Scientist: What surface does this nanobody cover on its target, the DUF317 domain-containing protein from Streptomyces mirabilis?

The target sequence is MNGEALRLREWQLGPGQPTLVLEQFSAEEFNLIVDDRADVHFSSKDGRFYLGWFPLGRPGTDGQGWKIADTGTATVRGYHLSFDTETPADIVAAAVARVLETSPRL

The starting nanobody is DVQLVESGGGLVHPGGSLRLSCAASGRLSDNYTVGWFRQAPGKDREFVAAILLRVDVSYYADSVQGRFTISRDNDKNSVYLQMNSLKPEDTAVYYCAAVHGNYVGTSASDFDYWGRGTQVTVSS

Predicted complex (target, then binder):
């Protein structure tokens, strides 16, 4: 019989502060639109990267709160990611930061 | 090398609906942003709506938000503009436009490919 206590983790919950994600995008490099739904759209000026924040969930989806995409190139396919509205913003921010870190400015 | 052809325009009474279609020839892959613009007589061309095809994300001018819906055909070579609750001030020539990449913006000068337009008239 194993007498050791189980190791427990305090799992992070709650959507947190979207500014952790949004503040990573400068007007120097990114276009921005905020629409009447308060949805926030960023695209890089070179047309590669997109981020959307949908505080009320993206219309026509089951609670998609964030969308990230890269078009890719002629030779390498791009990708897209999504997170639901309840995803902690610092998790989304870590993903965005990693994308930007591995895609340095020229 | 994208060629765009609009269709579906016509005459409709106030409160009515129309569905515009933008058919593309050539390579309208998921890597394009497609927009609709309109131009009323004596006015500048104005932004209506756009869709980023890869992410299937759309955004709208304030004047049409909630009444118009931009969408993509399941066969992925046409874009639609569903126009509901039409008003006389929606009367214009409607143009389909495209630009490569993820574009978030409302400037006509940022779109590279243009259709010839289709007339929409909303009147009693």
């Amino acid at each position: 019989m194993n007498g050791e206590a189980l190791r427990l983790r305090e799992w992070q919950l709650g959507p947190g502060q979207p500014t952790l994600v949004l503040e990573q995008f400068s007007a120097e490099e990114f276009n921005l639109i905020v629409d009447d739904r308060a949805d926030v759209h960023f695209s890089s000026k070179d047309g590669r990267f997109y981020l959307g924040w949908f505080p009320l969930g993206r219309p026509g989806t089951d609670g998609q709160g964030w969308k990230i995409a890269d078009t890719g190139t002629a030779t390498v396919r791009g990708y897209h990611l999504s997170f639901d509205t309840e995803t902690p913003a610092d998790i989304v921010a870590a993903a965005v930061a990693r994308v930007l870190e591995t895609s340095p400015r020229l | 090398d994208v060629q765009l052809v609009e269709s579906g325009g016509g005459l409709v009474h106030p409160g009515g609906s129309l569905r515009l279609s933008c058919a593309a020839s050539g390579r309208l892959s998921d890597n394009y942003t497609v927009g609709w613009f309109r131009q009323a007589p004596g006015k500048d061309r104005e932004f209506v709506a756009a869709i980023l095809l890869r992410v299937d994300v759309s955004y709208y001018a304030d004047s049409v938000q909630g009444r118009f819906t931009i969408s993509r055909d399941n066969d992925k070579n046409s874009v639609y503009l569903q126009m509901n609750s039409l008003k006389p001030e929606d009367t214009a020539v409607y143009y389909c436009a495209a630009v490569h990449g993820n574009y978030v913006g409302t400037s006509a000068s940022d779109f590279d490919y243009w259709g010839r337009g289709t007339q929409v008239t909303v009147s009693s």

Colleague: It covers several strands and adjoining loops. The structures and binding effects here are all computed, with no experimental measurements behind them. With each chain numbered sequentially, binder Leu52, Val55 and Val57 in CDR2 and Asn102 and Val104 in CDR3 gather around target Tyr50.

Scientist: Taking that nanobody as the current lead, is mutating Val55 to Trp and Asn102 to Glu a gain or a loss?

Colleague: Seemingly a large loss, with no reliable pose predicted. Binder Val55 lies against target Tyr50 and Lys67, and binder Asn102 hydrogen-bonds to the target backbone at Gly47 and Arg48. A bulky ring or a partly buried charge may not fit.

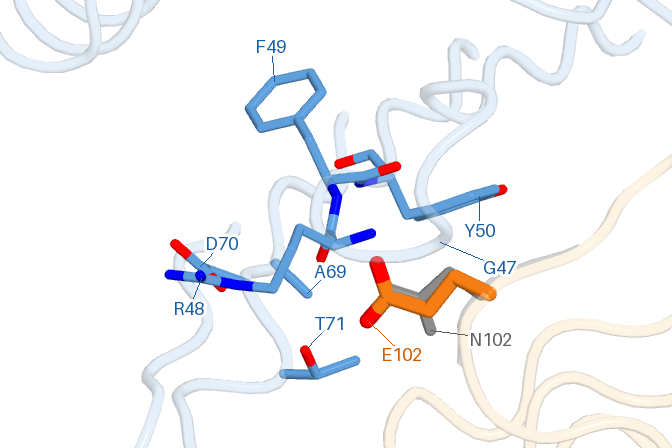
Binder Asn102 to Glu overlaid on the earlier pose, old side chain gray and new orange, with target Gly47, Arg48 and Tyr50 in blue. Throughout, dashed lines are the polar contacts of just the one model drawn; a bond that most other predictions lack is treated as absent in the text.

Scientist: Does Leu52 to Asp with Arg54 to Glu make the association less stable?

Colleague: Yes, it is predicted to be far less stable, with no trustworthy pose. Binder Leu52 rests on target Tyr50, and binder Arg54 bonds to the backbone of target Gly78. Stripping water from two acids there is probably costly.

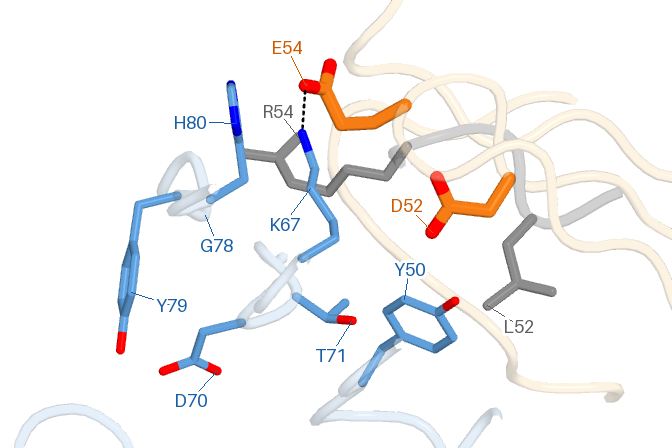
Binder Leu52 to Asp and Arg54 to Glu, with target Tyr50 and Gly78.

Scientist: Does Leu52 to Pro with Arg54 to Leu raise, lower or preserve binding?

Colleague: It lowers predicted binding sharply. Binder Leu54 finds target Thr71 and His80, but the proline loses target Tyr50, and binder Val55 loses its backbone hydrogen bond to target Arg58. Proline may distort CDR2.

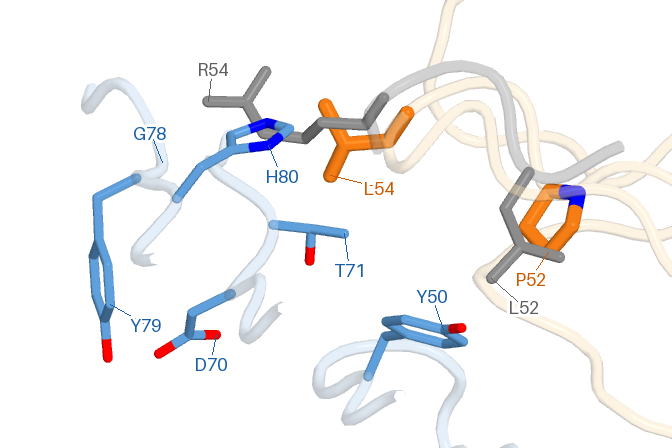
Binder Leu52 to Pro and Arg54 to Leu, with target Tyr50, Thr71 and His80.

Scientist: What follows from Asn102 to Thr with Val104 to Gln?

Colleague: Decline, predicted to be steep, with no dependable pose. Binder Val104 nestles among target Leu32, Ile33, His41, Phe42, Ser43 and Tyr50. That largely nonpolar patch may reject a longer, polar glutamine, though the threonine could also contribute.

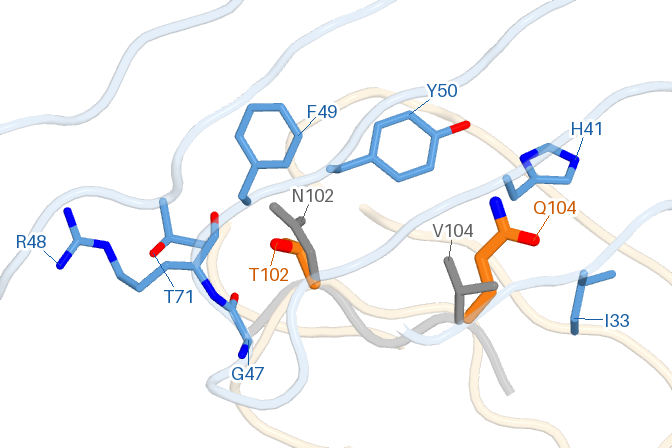
Binder Asn102 to Thr and Val104 to Gln overlaid on the earlier pose, with target Ile33, His41 and Tyr50.

Scientist: Does Leu52 to Phe with Val104 to Ile leave binding unchanged?

Colleague: No, modelled binding falls a long way, and the placement becomes uncertain. Both original residues touch target Tyr50, and both replacements remain hydrophobic but are larger, suggesting that at least one site has little spare room.

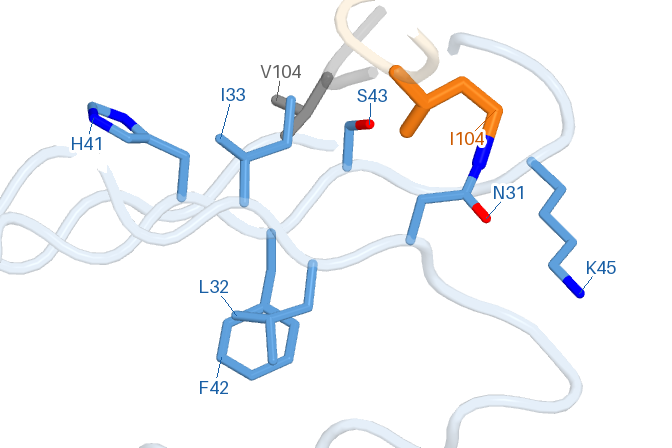
Binder Val104 to Ile, with target Leu32, Ile33, His41 and Ser43.

Scientist: Is Leu52 to Pro with Gly101 to Ser an improvement?

Colleague: No, a large predicted regression, without a credible pose. Binder Gly101 only grazes target Gly47 and Thr71, but may permit a turn CDR3 needs. Replacing the leucine beside target Tyr50 could also be responsible.

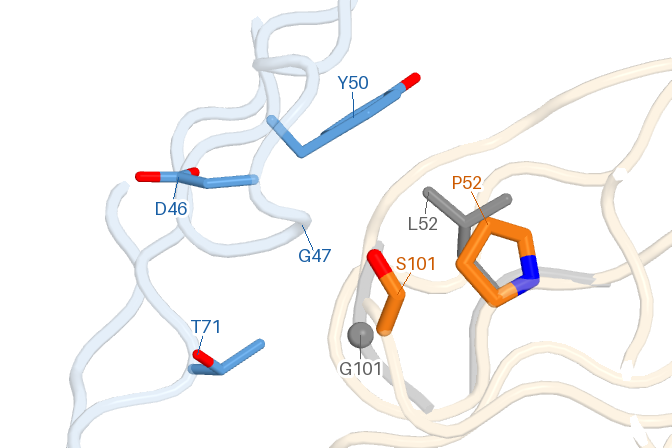
Binder Leu52 to Pro and Gly101 to Ser overlaid on the earlier pose, with target Gly47, Tyr50 and Thr71.

Scientist: Is Arg54 to Val with Tyr59 to Asn a gain or a loss?

Colleague: Seemingly neither; the prediction is a wash, so the current lead stays. The pose shifts, and binder Val54 meets target Tyr50 and Lys67, its backbone bonding to the latter. Binder position 59 nearly lets go of target Ile33, and binder Leu52 leaves target Tyr50. Gains and losses may cancel.

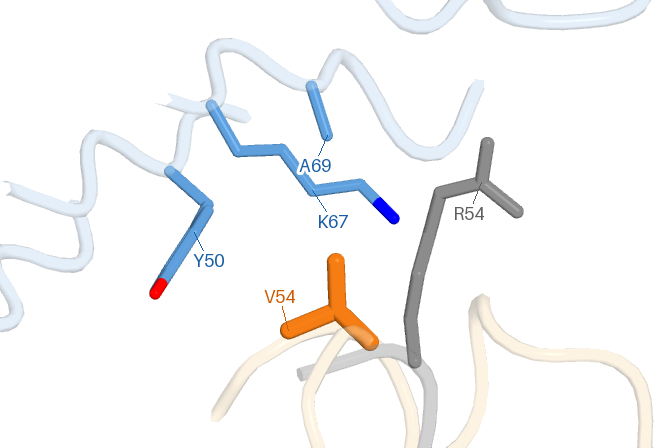
Binder Arg54 to Val, the old binder overlaid on the new pose, with target Tyr50, Lys67 and Ala69.

Scientist: Does Leu52 to Met with Gly101 to Phe destabilize the association?

Colleague: Yes, severely in the prediction, which gives no reliable arrangement. A ring replacing glycine could crowd target Gly47 and Thr71, and flexible methionine may fit target Tyr50 less well than leucine.

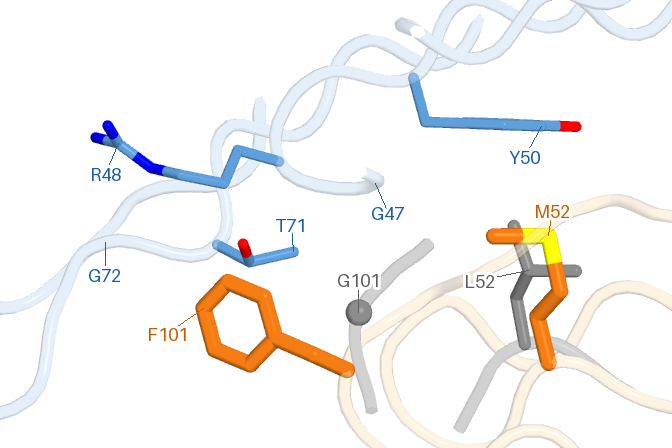
Binder Leu52 to Met and Gly101 to Phe, with target Gly47, Tyr50 and Thr71.

Scientist: Does binder Asn31 to Ala with Asn102 to His raise, lower or preserve binding?

Colleague: It roughly preserves predicted binding, and neither mutation is kept. Binder His102 retains the backbone bond with target Gly47 and contacts target Tyr50, Ala69, Asp70 and Thr71. Possibly offsetting that, the alanine in CDR1 hardly reaches target Thr71, and binder Val104 loses target Leu32.

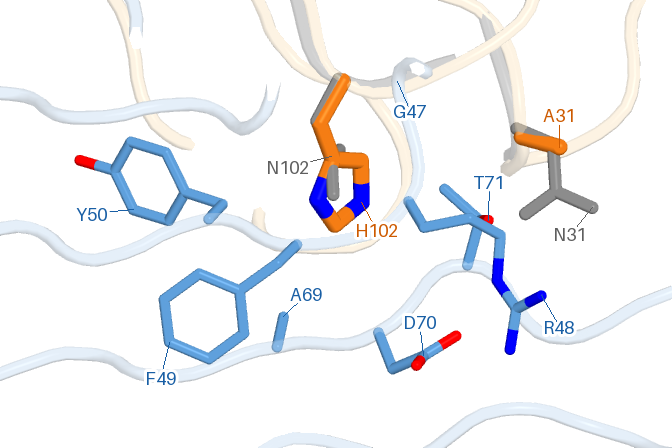
Binder Asn31 to Ala and Asn102 to His, with target Tyr50, Ala69 and Thr71.

Scientist: Sum up Val55 to Tyr with Val57 to Thr.

Colleague: Decline, and a large predicted one, leaving the pose unresolved. Both valines touch target Tyr50, and binder Val57 also meets target Phe54 and Arg58. Tyrosine may be too bulky, or threonine too polar beside those rings.

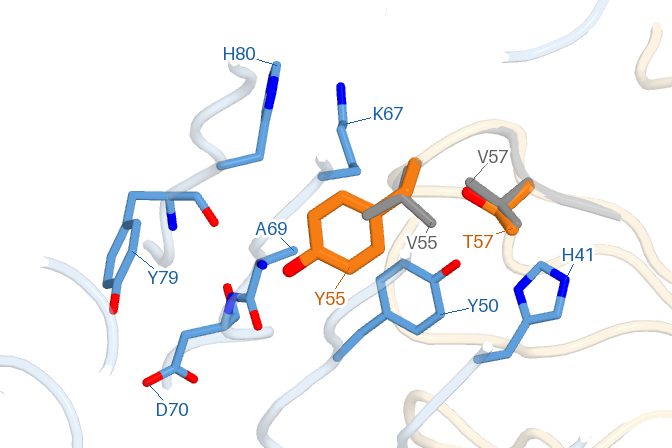
Binder Val55 to Tyr and Val57 to Thr overlaid on the earlier pose, with target Tyr50 and Lys67.

Scientist: Does Arg54 to Met with Asn102 to Leu leave binding unchanged?

Colleague: No, predicted binding goes up, and this design becomes the current lead. Binder Met54 trades the bond to target Gly78 for contact with target Thr71 and His80. Binder Leu102 keeps the backbone bond with target Gly47, adds one to target Ser43, and lies against target Phe49, Tyr50, Ala69 and Thr71. Burying nonpolar surface probably helps, though neither mutation can be credited alone.

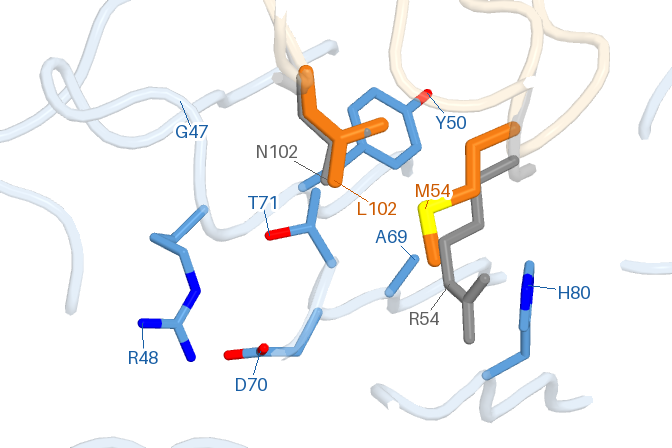
Binder Arg54 to Met and Asn102 to Leu, with target Tyr50, Ala69, Thr71 and His80.

Scientist: Does binder Asn31 to Gln with Tyr59 to Leu improve on that?

Colleague: No, expected binding is about the same, so both are dropped. The glutamine bonds to the backbone of target Thr71, and binder position 59 swaps target Ile33 for His41. Perhaps in exchange, binder Val57 loses target Phe54, and binder Leu102 its bond to target Ser43.

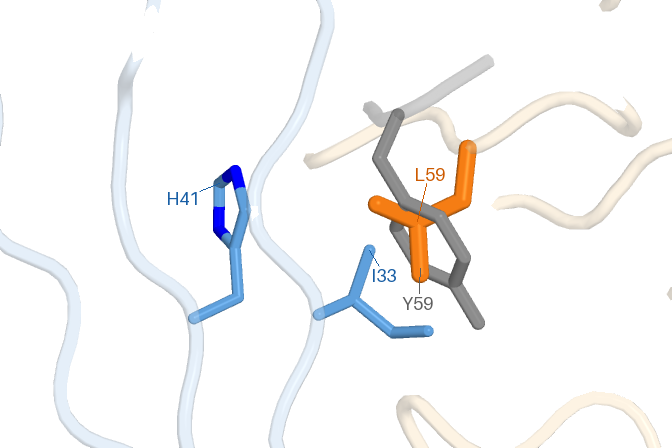
Binder Tyr59 to Leu, with target Ile33 and His41.

Scientist: In your view, is Ser58 to Tyr with Tyr103 to Leu a gain or a loss?

Colleague: A predicted loss. Before and after, these positions only skim the target, near its His41 and Ser43 respectively. The same binder Val57 and Leu102 contacts vanish as in the previous design, so contacts don't readily explain the drop.

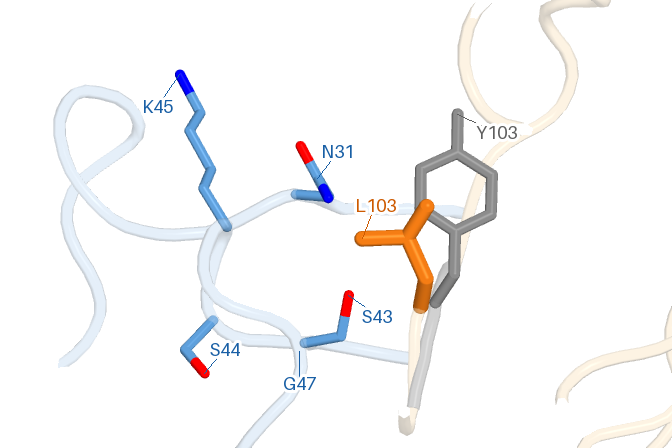
Binder Tyr103 to Leu, with target Asn31, Ser43 and Lys45.

Scientist: Does Val55 to Thr with Thr106 to Asp make the association less stable?

Colleague: No, it is computed to be more stable, and both mutations join the current lead. Binder Thr55, similar in shape to valine, leaves target Tyr50 but keeps target Lys67 and Arg58. Binder Asp106 in CDR3 now presses on target Ile33, and binder Tyr59 gains target His41. That packing may outweigh binder Asp56 losing its backbone bond to target Arg58.

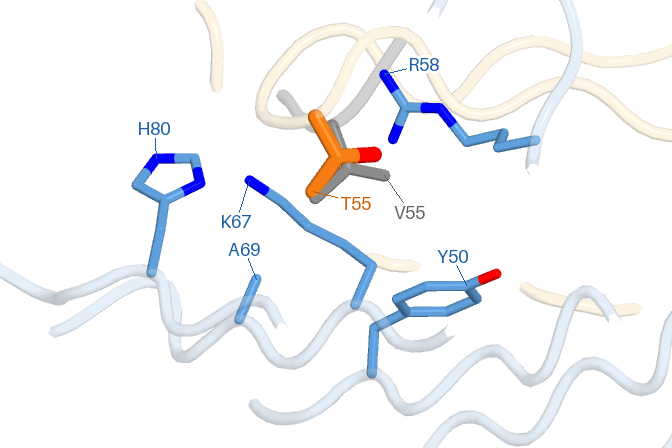
Binder Val55 to Thr, with target Tyr50, Arg58 and Lys67.

Scientist: Does Ser58 to Pro with Tyr103 to Phe raise, lower or preserve binding?

Colleague: It lowers modelled binding. Both positions stay peripheral, and binder Asp56 regains its bond, but binder Val104 loses target Leu32 and Phe42 and a backbone bond to target Asn31. The harm may be indirect, through loop shape.

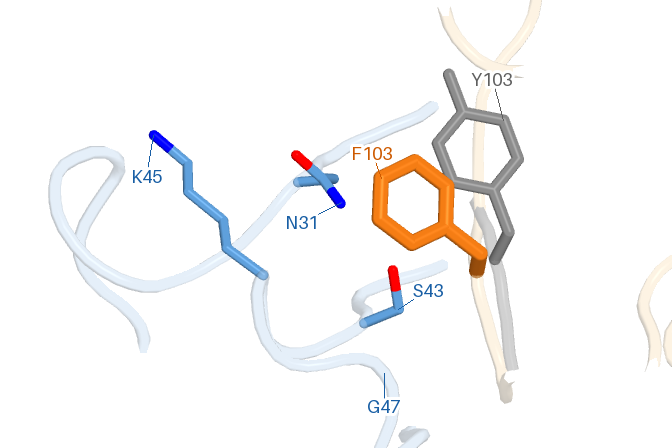
Binder Tyr103 to Phe, with target Asn31, Ser43, Lys45 and Gly47.

Scientist: Give me a verdict on Met54 to Tyr with Tyr103 to Arg.

Colleague: Improvement, by prediction, making this the current lead. Binder Tyr54 covers target Ala69, Asp70, Thr71 and His80 as methionine does, and adds a hydrogen bond to the backbone of target Asp70. Binder Arg103 turns a glancing contact into packing against target Gly47 and a bond to the backbone of target Lys45. Either new bond could help.

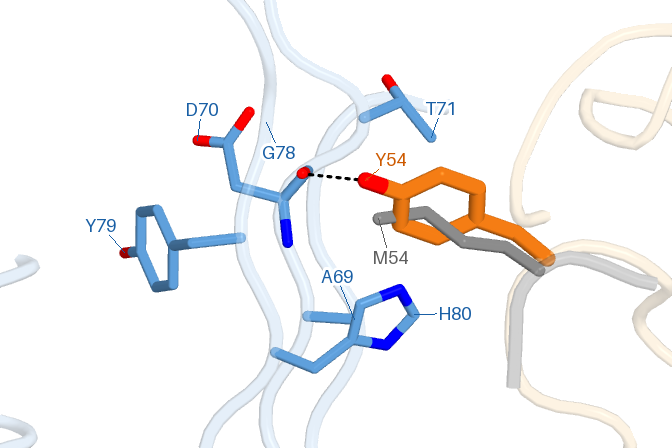
Binder Met54 to Tyr, with target Ala69, Asp70, Thr71 and His80.

Scientist: Does binder Asn31 to Asp with Asp106 to Gly leave binding unchanged?

Colleague: No, predicted binding goes down. Binder Asp31 still touches target Thr71, but the glycine largely gives up target Ile33, and binder Asp56 loses the bond to target Arg58 that it makes in the current lead. Lost packing, a looser loop or the new charge could be responsible.

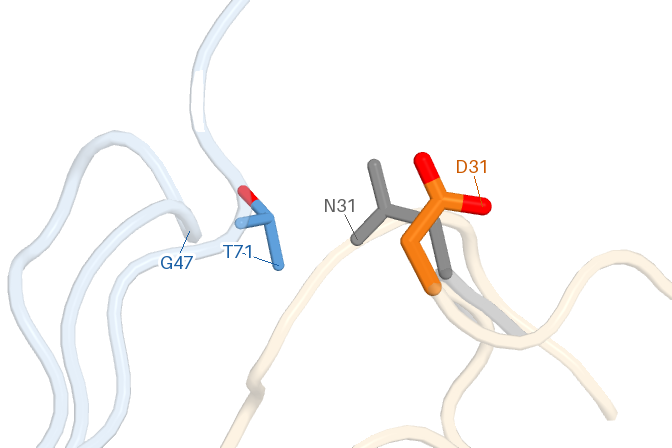
Binder Asn31 to Asp, with target Gly47 and Thr71.

Scientist: Which design is best overall?

Colleague: The one carrying Arg54 to Tyr, Val55 to Thr, Asn102 to Leu, Tyr103 to Arg and Thr106 to Asp. It is predicted to bind far better than the start, with a confidently modelled interface.

Its sequence is DVQLVESGGGLVHPGGSLRLSCAASGRLSDNYTVGWFRQAPGKDREFVAAILLYTDVSYYADSVQGRFTISRDNDKNSVYLQMNSLKPEDTAVYYCAAVHGLRVGDSASDFDYWGRGTQVTVSS

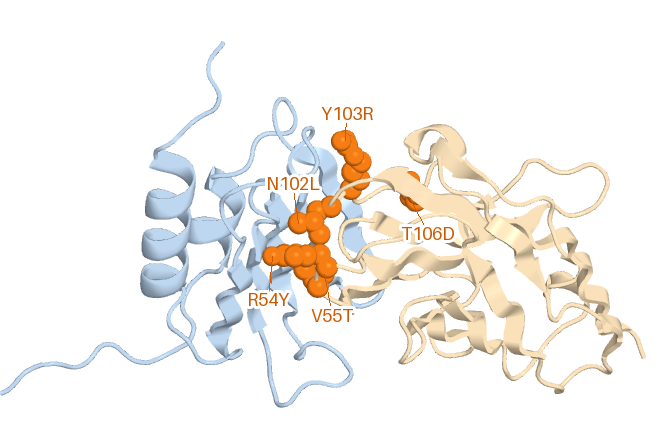
The whole final complex, target pale blue and binder pale orange, with side chains that differ from the start as orange spheres.

Scientist: What does this target want from a binder?

Colleague: The predictions favor a snug aliphatic core around target Tyr50, made of binder Leu52, Val57, Leu102 and Val104, with backbone hydrogen bonds to target Ser43, Gly47 and Arg58. Around it, they favor side chains that both pack and bond to the target backbone, like binder Tyr54 and Arg103. They also favor a small residue at binder position 55, and side chains at binder positions 59 and 106 that reach target Ile33.

They disfavor designs that replace binder Leu52 or Gly101, enlarge Val104, put large rings at 55, place Glu or Thr at 102, alter Ser58 or strip 106 to glycine. The mutations come in pairs, so each single-position preference is an inference, but the predictions broadly favor adding contacts at the rim without crowding or charging the core.